Minibinder variants against the 2-O-methyltransferase NoeI

The target is the 2-O-methyltransferase NoeI from Fundidesulfovibrio.

Target sequence: MRTIPWTVHRHTPPLERLARLIPCARFVVDGGAHKGRTVERFLDAWPTARVLAYEPQPRLARKLAKRFAHNESVQVRQAALGSATGRLELNVLERPTCSSLLCPSGIREKHVGKSLELTERVEVDIVRLDAETADAPDILKLDLQGYELEALRGAQLLLPRVAAVLCEVSFTPLYQGQPLAWDLADWMATQGFRLEALYDPWTCPDGSMPSADALFLHD

Starting binder sequence: MSAEERAKEYVKDFLEESLSENPEVQKRLKTIKTLDEAVELFAKYMPYGKEWLLRKIKKIKAQ

Here is the predicted structure of the unmutated complex.
Amino acid sequence: MRTIPWTVHRHTPPLERLARLIPCARFVVDGGAHKGRTVERFLDAWPTARVLAYEPQPRLARKLAKRFAHNESVQVRQAALGSATGRLELNVLERPTCSSLLCPSGIREKHVGKSLELTERVEVDIVRLDAETADAPDILKLDLQGYELEALRGAQLLLPRVAAVLCEVSFTPLYQGQPLAWDLADWMATQGFRLEALYDPWTCPDGSMPSADALFLHD
Amino acid sequence: MSAEERAKEYVKDFLEESLSENPEVQKRLKTIKTLDEAVELFAKYMPYGKEWLLRKIKKIKAQ
């Protein structure tokens, strides 16, 4: 029997596992909705759930709102989740899914083998999830490219009633100042969550594993 | 099992699971005899976790 802190599922999507664990989710927060693919997957898994989706980039948020305009179960907020209300600059990169409120460290480029240049900086709104809703989601999904712990701190009043948190964790500081997987897992443990497993790791040609998706379940 | 041996097995299990698709790591794991060797292998592939690992080892030894 293994004594390590987690198990790694290399080819299993975490959402498939989560849908088995929580078959009747009623409220889901997507804290980095981008183009809305994850929102669609949530609706496929939980057709009657309401979804609150956050996307800070104005153009993407407008497209997302239009995409789901005919679905009253989906609400789109043009903001990023964080620990304090305010405005910050988002660093938009050539690979848009790598865009972050944090500065890239350069380490991702080393593993990818090509430049991931900054294309622009966009000022975006930051909000606390605690201030956005009195109802706790059953599932909180975070893909914030290094800002996950800030978003979790901004949801701390809701966390006792959240059933699951699904977020990307890093074993390598892909962004300057990014909390690493063990830091995030330690903090989540103080909040009553255990790490269920890691999913869909990024495995590099040099044999390293810079990141994975982490599923945290409330005790 | 000694505290040192428990810590060594923890580090080996971590590497076996986390880097299961790294054949160099899996081959090296078969030859590791000491905790220091396990920590060295960990630091090679997960250098940013070394400080955390050393704290974890201290806790394991204290059990």

All structures and effects described here come from computation, and none from experiment.

What does Ser18Met do in the binder's first helix, where serine makes only a backbone hydrogen bond to target Arg10?

Prediction: The variant is predicted to bind far more tightly and becomes the parent sequence. Methionine keeps that bond and settles against target Trp6, Phe171, Leu198 and Met209, probably filling a hydrophobic pocket that serine leaves empty. Binder Glu21 also gains a salt bridge to target Arg10.

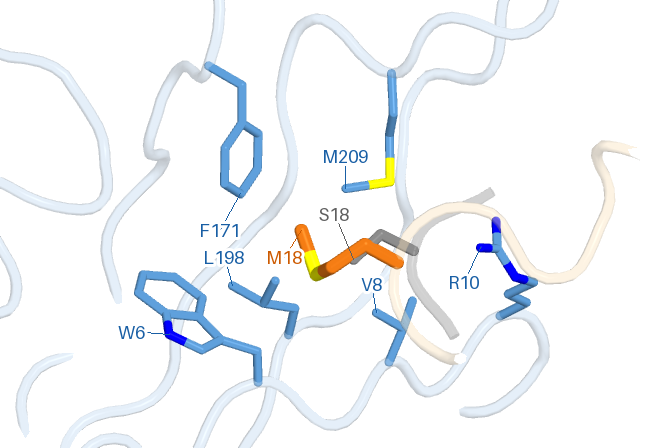
Ser18Met, with the old side chain gray, the new one orange, and target residues including Trp6, Phe171 and Met209 blue. Throughout, dashed lines are the polar contacts of just the one model drawn; the text counts only contacts that most of the models share.

Binder Asp13, in the first helix, rests against target Arg2 and Ile4. How does Asp13Lys fare?

Prediction: Modelled binding is about the same, and the parent sequence stays. Lysine finds no lasting contact, and binder Asn22 loses its hydrogen bond to the backbone of target Gly207, suggesting that these interactions contribute little here.

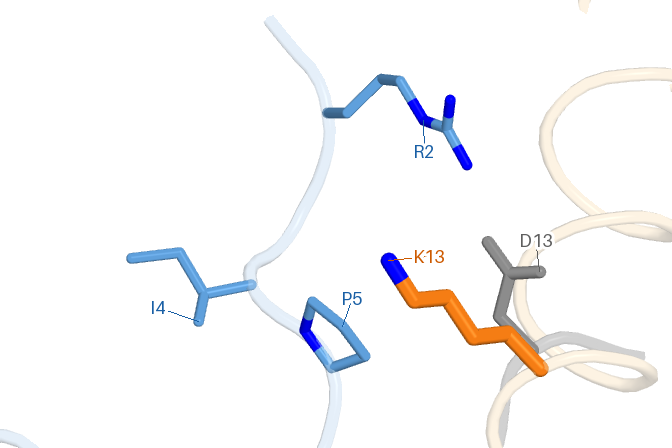
Asp13Lys beside target Arg2, Ile4 and Pro5.

In the binder's first helix, Glu17 lies against target Ile4 and Thr7 and hydrogen-bonds to the Val8 backbone, while binder loop residue Leu19 grazes target Arg10 and Gly207. What follows from Glu17Asp/Leu19Ala?

Prediction: The pair is predicted to bind far worse and is dropped. Asp17 has only a backbone hydrogen bond to target Arg10, which Ala19 just brushes. Aspartate may be too short to reach glutamate's partners, although that substitution is not tested alone.

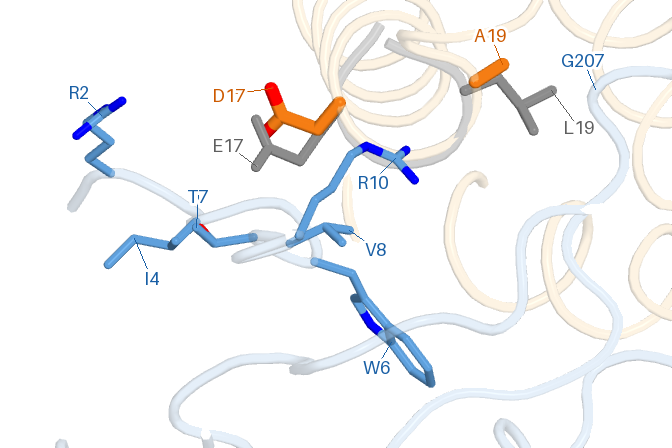
Glu17Asp/Leu19Ala with target Ile4, Thr7, Val8, Arg10 and Gly207.

What happens with Met18Tyr/Leu19Asn, which replaces both the methionine in the target's Trp6 pocket and the lightly engaged leucine beside it?

Prediction: This variant is predicted to bind far more weakly and is set aside. It cannot be placed reliably on the target, so its contacts are unknown. A rigid ring with a polar hydroxyl may suit the pocket poorly, but the asparagine could also contribute.

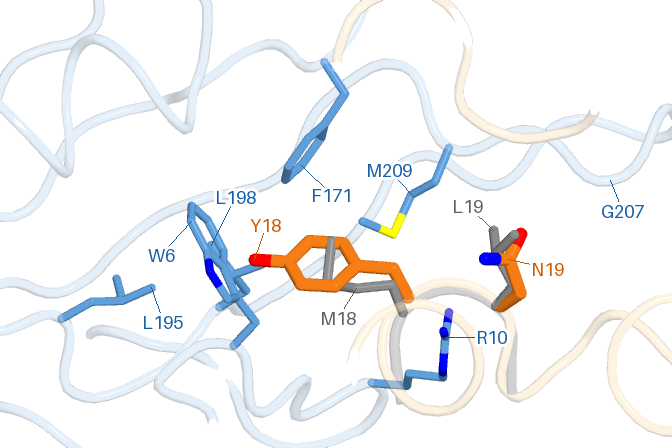
Met18Tyr/Leu19Asn laid onto the parent's pose, near target Trp6, Arg10, Phe171 and Leu198.

How does Met18Trp alone compare, given that methionine touches target Trp6, Phe171, Leu198 and Met209?

Prediction: It is predicted to bind far worse, so methionine stays. Tryptophan reaches the same residues, adds target Val8 and hydrogen-bonds to the Trp6 backbone, but binder Ser20, Asn22 and Met46 lose contacts. The bulky ring seems to fit only by displacing other parts of the interface.

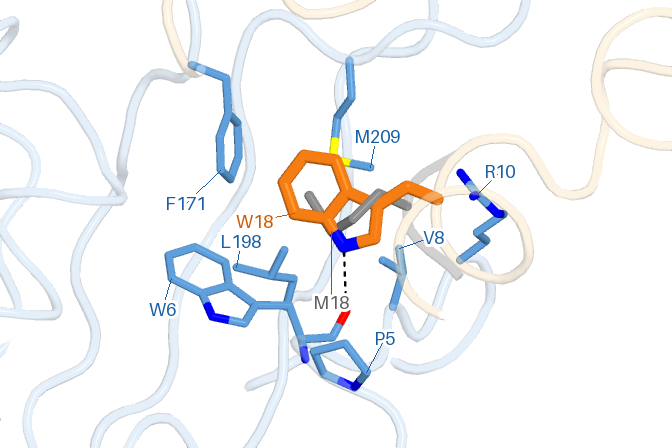
Met18Trp among target Trp6, Val8, Phe171, Leu198 and Met209.

Gly49, in a binder loop, hardly reaches target Trp182. What is the effect of Gly49Leu?

Prediction: With leucine the design is predicted to bind better, and it becomes the parent sequence. The side chain meets target Phe171, Leu180 and Trp182, likely covering nonpolar surface that glycine cannot. Elsewhere, binder Asp13 gains hydrogen bonds to target Thr3 and binder Phe14 reaches target Trp182, while binder Glu21 and Asn22 lose polar contacts.

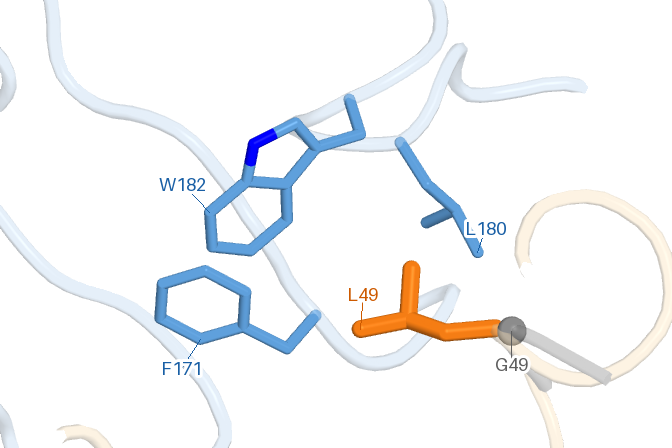
Gly49Leu facing target Phe171, Leu180 and Trp182.

Binder Asp13 now hydrogen-bonds to the backbone and side chain of target Thr3 and touches Ile4. What does Asp13His do?

Prediction: The variant is predicted to bind more weakly and is not kept. Histidine touches and hydrogen-bonds to target Thr3 but gives up the backbone bond and Ile4. Its ring may sit awkwardly against this end of the target chain.

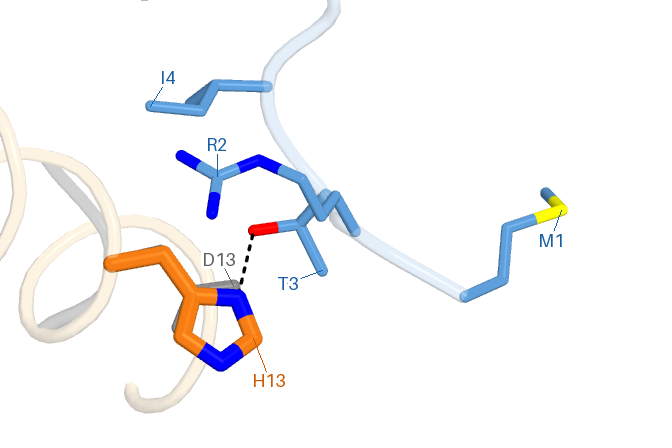
Asp13His beside target Met1, Arg2, Thr3 and Ile4.

What if Asp13Ile replaces the same aspartate, next to target Thr3 and Ile4, with a nonpolar residue?

Prediction: Aspartate stays, as this variant is predicted to bind worse. Isoleucine touches both residues without hydrogen bonding, and binder Tyr10, Glu17 and Met18 lose some packing. The branched side chain perhaps shifts the way the helix lies on the target.

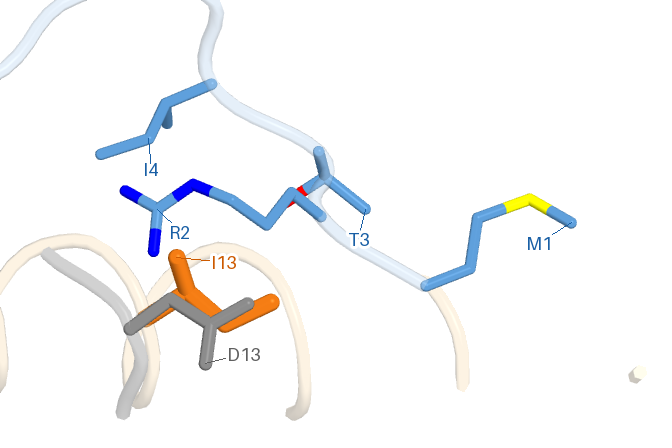
Asp13Ile with target Met1, Arg2, Thr3 and Ile4.

Phe14, in the binder's first helix, leans on target Trp6 and Trp182, and binder loop residue Ser20 hydrogen-bonds to target Arg10. How does Phe14Pro/Ser20Gln fare?

Prediction: It is predicted to bind far more weakly and is discarded. No dependable model of the complex emerges. Proline removes an aromatic ring and tends to break helices, a plausible cause, though this pair does not separate the two substitutions.

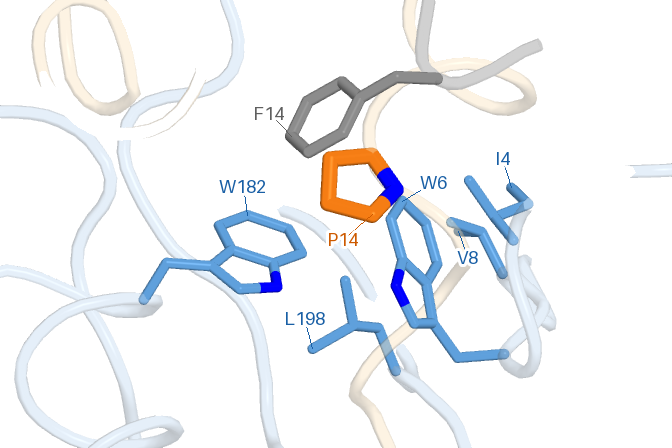
Phe14Pro laid onto the parent's pose, near target Ile4, Trp6 and Trp182.

Binder Met18 now touches target Trp182 as well as Trp6, Phe171, Leu198 and Met209. What comes of Met18Asn?

Prediction: The design is predicted to bind far worse, leaving the parent sequence unchanged. Its position on the target is too uncertain to assign contacts. A short polar amide is presumably a poor substitute for a long, flexible, nonpolar chain in this pocket.

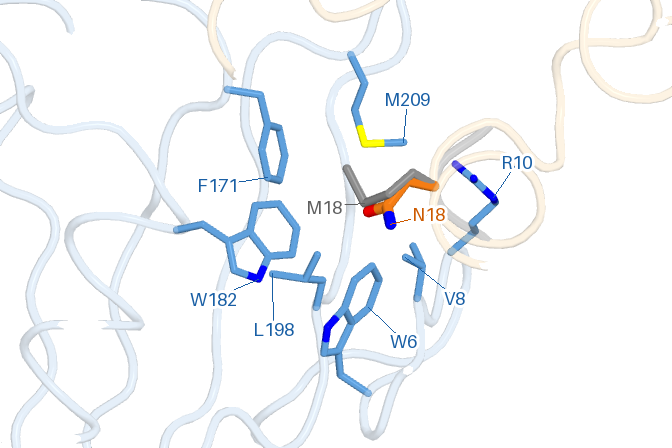
Met18Asn laid onto the parent's pose, among target Trp6, Phe171, Trp182, Leu198 and Met209.

Binder loop residue Tyr48 lies against target Ile107, Thr172 and Pro173. Does removing its hydroxyl with Tyr48Phe matter?

Prediction: Computed binding is essentially unchanged, and tyrosine is retained. Phenylalanine touches the same residues, so the hydroxyl appears to add little.

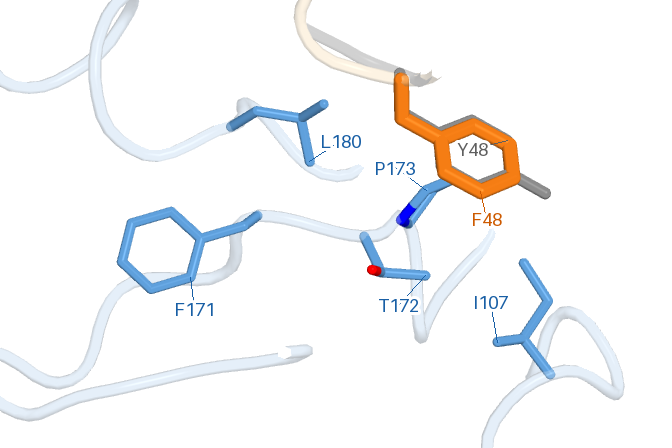
Tyr48Phe beside target Ile107, Thr172 and Pro173.

Tyr45, in the binder's third helix, has no consistent target contact, while binder Leu49 touches target Phe171, Leu180 and Trp182. What does Tyr45Trp/Leu49Gln do?

Prediction: This pair is predicted to bind more tightly and is carried forward in the parent sequence. Trp45 reaches target Gly207. Gln49 stays against target Leu180 and Trp182 and hydrogen-bonds to the backbone of Ala181 and Trp182. Binder Trp52 also gains a bond to that Trp182 backbone and touches target Asp183. Both the added packing and the bonds may help, and neither substitution can take the credit alone.

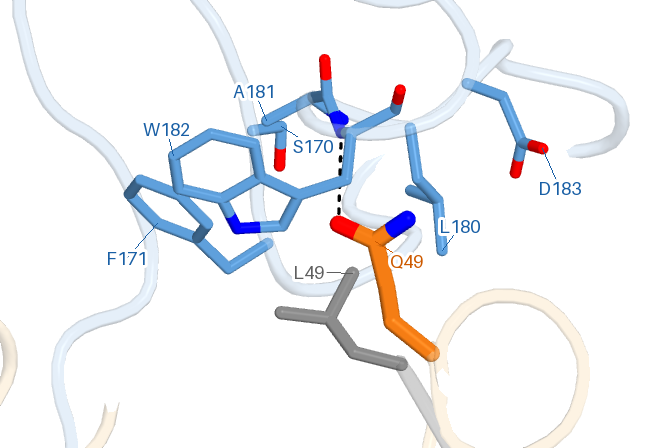
Leu49Gln with target Phe171, Leu180, Ala181 and Trp182.

Binder Leu19 skims target Arg10 and Gly207, and binder Tyr48 rests on target Thr172 and Pro173. How does Leu19Ala/Tyr48Gln compare?

Prediction: It is predicted to bind about as well as the parent sequence, which stays. Ala19 makes no stable contact, while Gln48 keeps the tyrosine's partners. Neither original side chain seems essential, which points to Glu17Asp as the likelier cause of the loss with Glu17Asp/Leu19Ala.

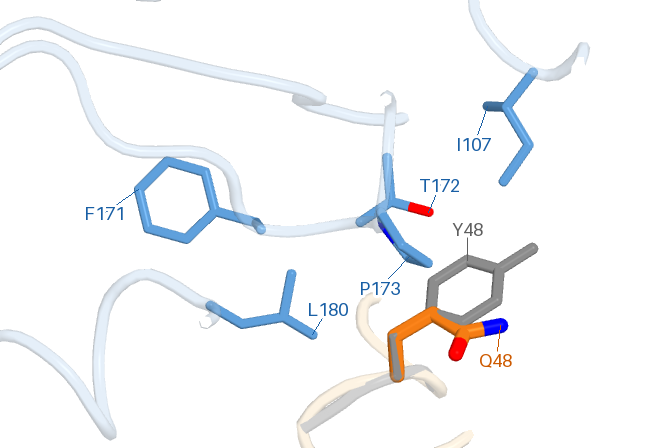
Tyr48Gln near target Thr172, Pro173 and Leu180.

Tyr10, in the binder's first helix, touches target Thr3 and Ile4, and binder Gln49 bonds to the backbone of target Ala181 and Trp182. What follows from Tyr10Glu/Gln49Val?

Prediction: The variant is predicted to bind far worse and is dropped. Glu10 hydrogen-bonds to the backbone of target Thr3 and Ile4, while binder Asp13 loses its contacts there. Val49 touches only target Trp182, and its side chain cannot hydrogen-bond. Losing the aromatic ring, the glutamine's bonds or both could be responsible.

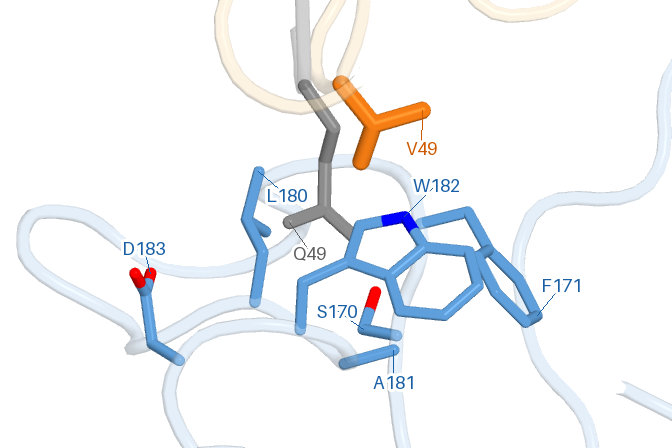
Gln49Val facing target Leu180, Ala181 and Trp182.

What happens when Asp13Ala trims the side chain that hydrogen-bonds to target Thr3 and touches Ile4?

Prediction: Expected binding hardly changes, and the parent sequence is retained. Alanine simply rests against target Thr3, so the aspartate's bonds appear dispensable. The histidine and isoleucine results may therefore reflect awkward shape, which small alanine and flexible lysine avoid, although the parent sequences differ.

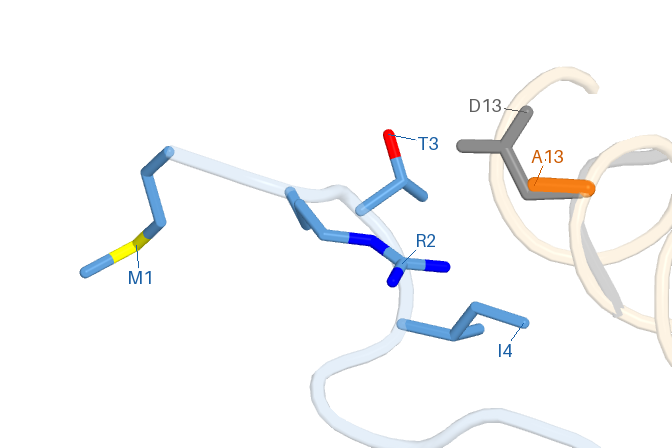
Asp13Ala beside target Arg2, Thr3 and Ile4.

Binder Tyr10 contacts target Thr3 and Ile4, and binder Tyr48 contacts target Thr172 and Pro173. What is the effect of Tyr10Gln/Tyr48Asn?

Prediction: With both amides the design is predicted to bind far more weakly, and neither is kept. Gln10 has no persistent contact, while Asn48 hydrogen-bonds to target Thr172 and touches Pro173 and Leu180. Binder Trp52 loses its bond to target Trp182 and its contact with Asp183. Both variants lacking Tyr10 fare badly, suggesting that its ring matters, though neither isolates it.

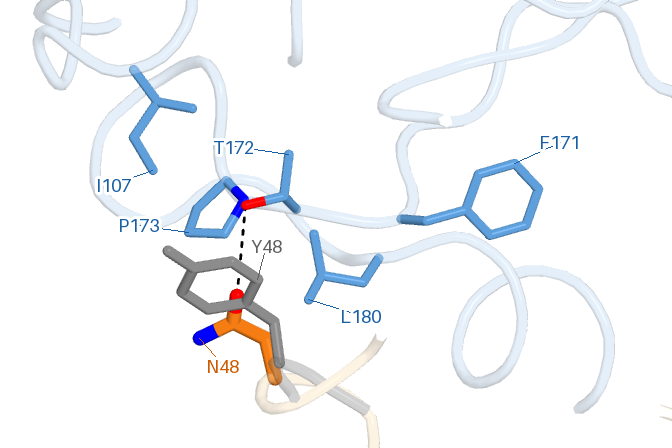
Tyr48Asn with target Thr172, Pro173 and Leu180.

How does Phe14Pro fare on its own, replacing the ring that lies against target Trp6 and Trp182?

Prediction: It is predicted to bind far worse, so phenylalanine stays. No trustworthy bound arrangement is found. This substitution alone is enough for a large loss, probably through missing aromatic packing, a distorted helix or both.

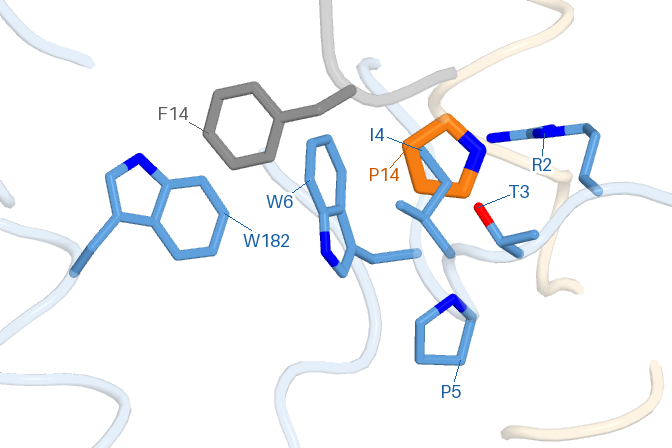
Phe14Pro laid onto the parent's pose, beside target Pro5, Trp6 and Trp182.

Binder Gln49 lies against target Leu180 and Trp182 and bonds to the backbone of Ala181 and Trp182. What does Gln49Tyr do?

Prediction: The variant is predicted to bind more weakly and is not adopted. Tyrosine touches target Phe171, Leu180 and Trp182 and bonds to the backbone of Ser170 and Ala181. However, neither it nor binder Trp52 bonds to the target's Trp182 backbone, and Trp52 loses target Asp183. The larger ring may disturb an arrangement that glutamine allows.

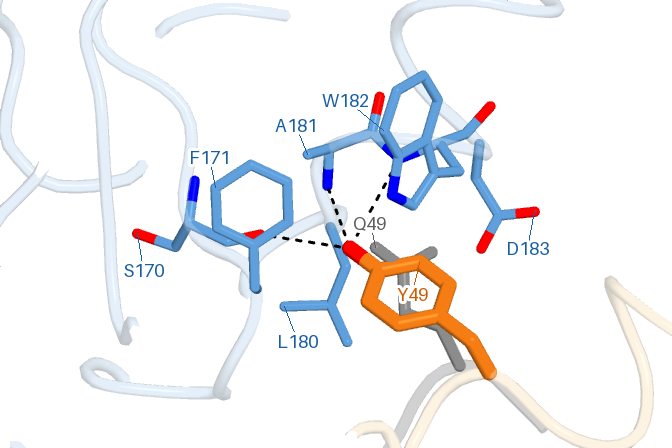
Gln49Tyr among target Ser170, Phe171, Leu180, Ala181 and Trp182.

The best design overall carries Ser18Met/Tyr45Trp/Gly49Gln and is predicted to bind far more tightly than the starting binder.

Final sequence: MSAEERAKEYVKDFLEEMLSENPEVQKRLKTIKTLDEAVELFAKWMPYQKEWLLRKIKKIKAQ

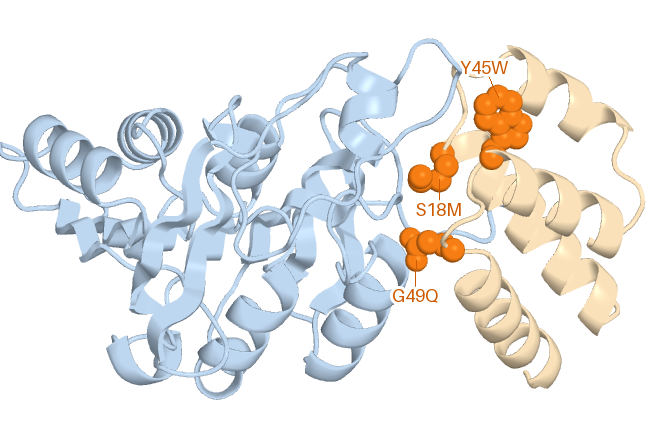
The whole final complex, with the target pale blue, the binder pale orange and the side chains that differ from the start as orange spheres.

The predictions favor a binder whose first helix places methionine at position 18, in the pocket formed by target Trp6, Phe171, Leu198 and Met209. They also favor Phe14 against target Trp6 and Trp182. Judging from paired substitutions only, binder position 17 appears to need the reach of glutamate, and position 10 a ring against target Thr3 and Ile4.

Beside target Leu180 and Trp182, binder position 49 benefits from a side chain that covers the surface. Leucine serves, and glutamine, which also bonds to the target backbone, is predicted to do better when accompanied by binder Trp45. Binder positions 13 and 19 tolerate alanine, and position 48 accepts phenylalanine or glutamine. The predictions argue against small polar or bulky aromatic residues at 18, proline at 14, histidine or isoleucine at 13, and glycine or tyrosine at 49.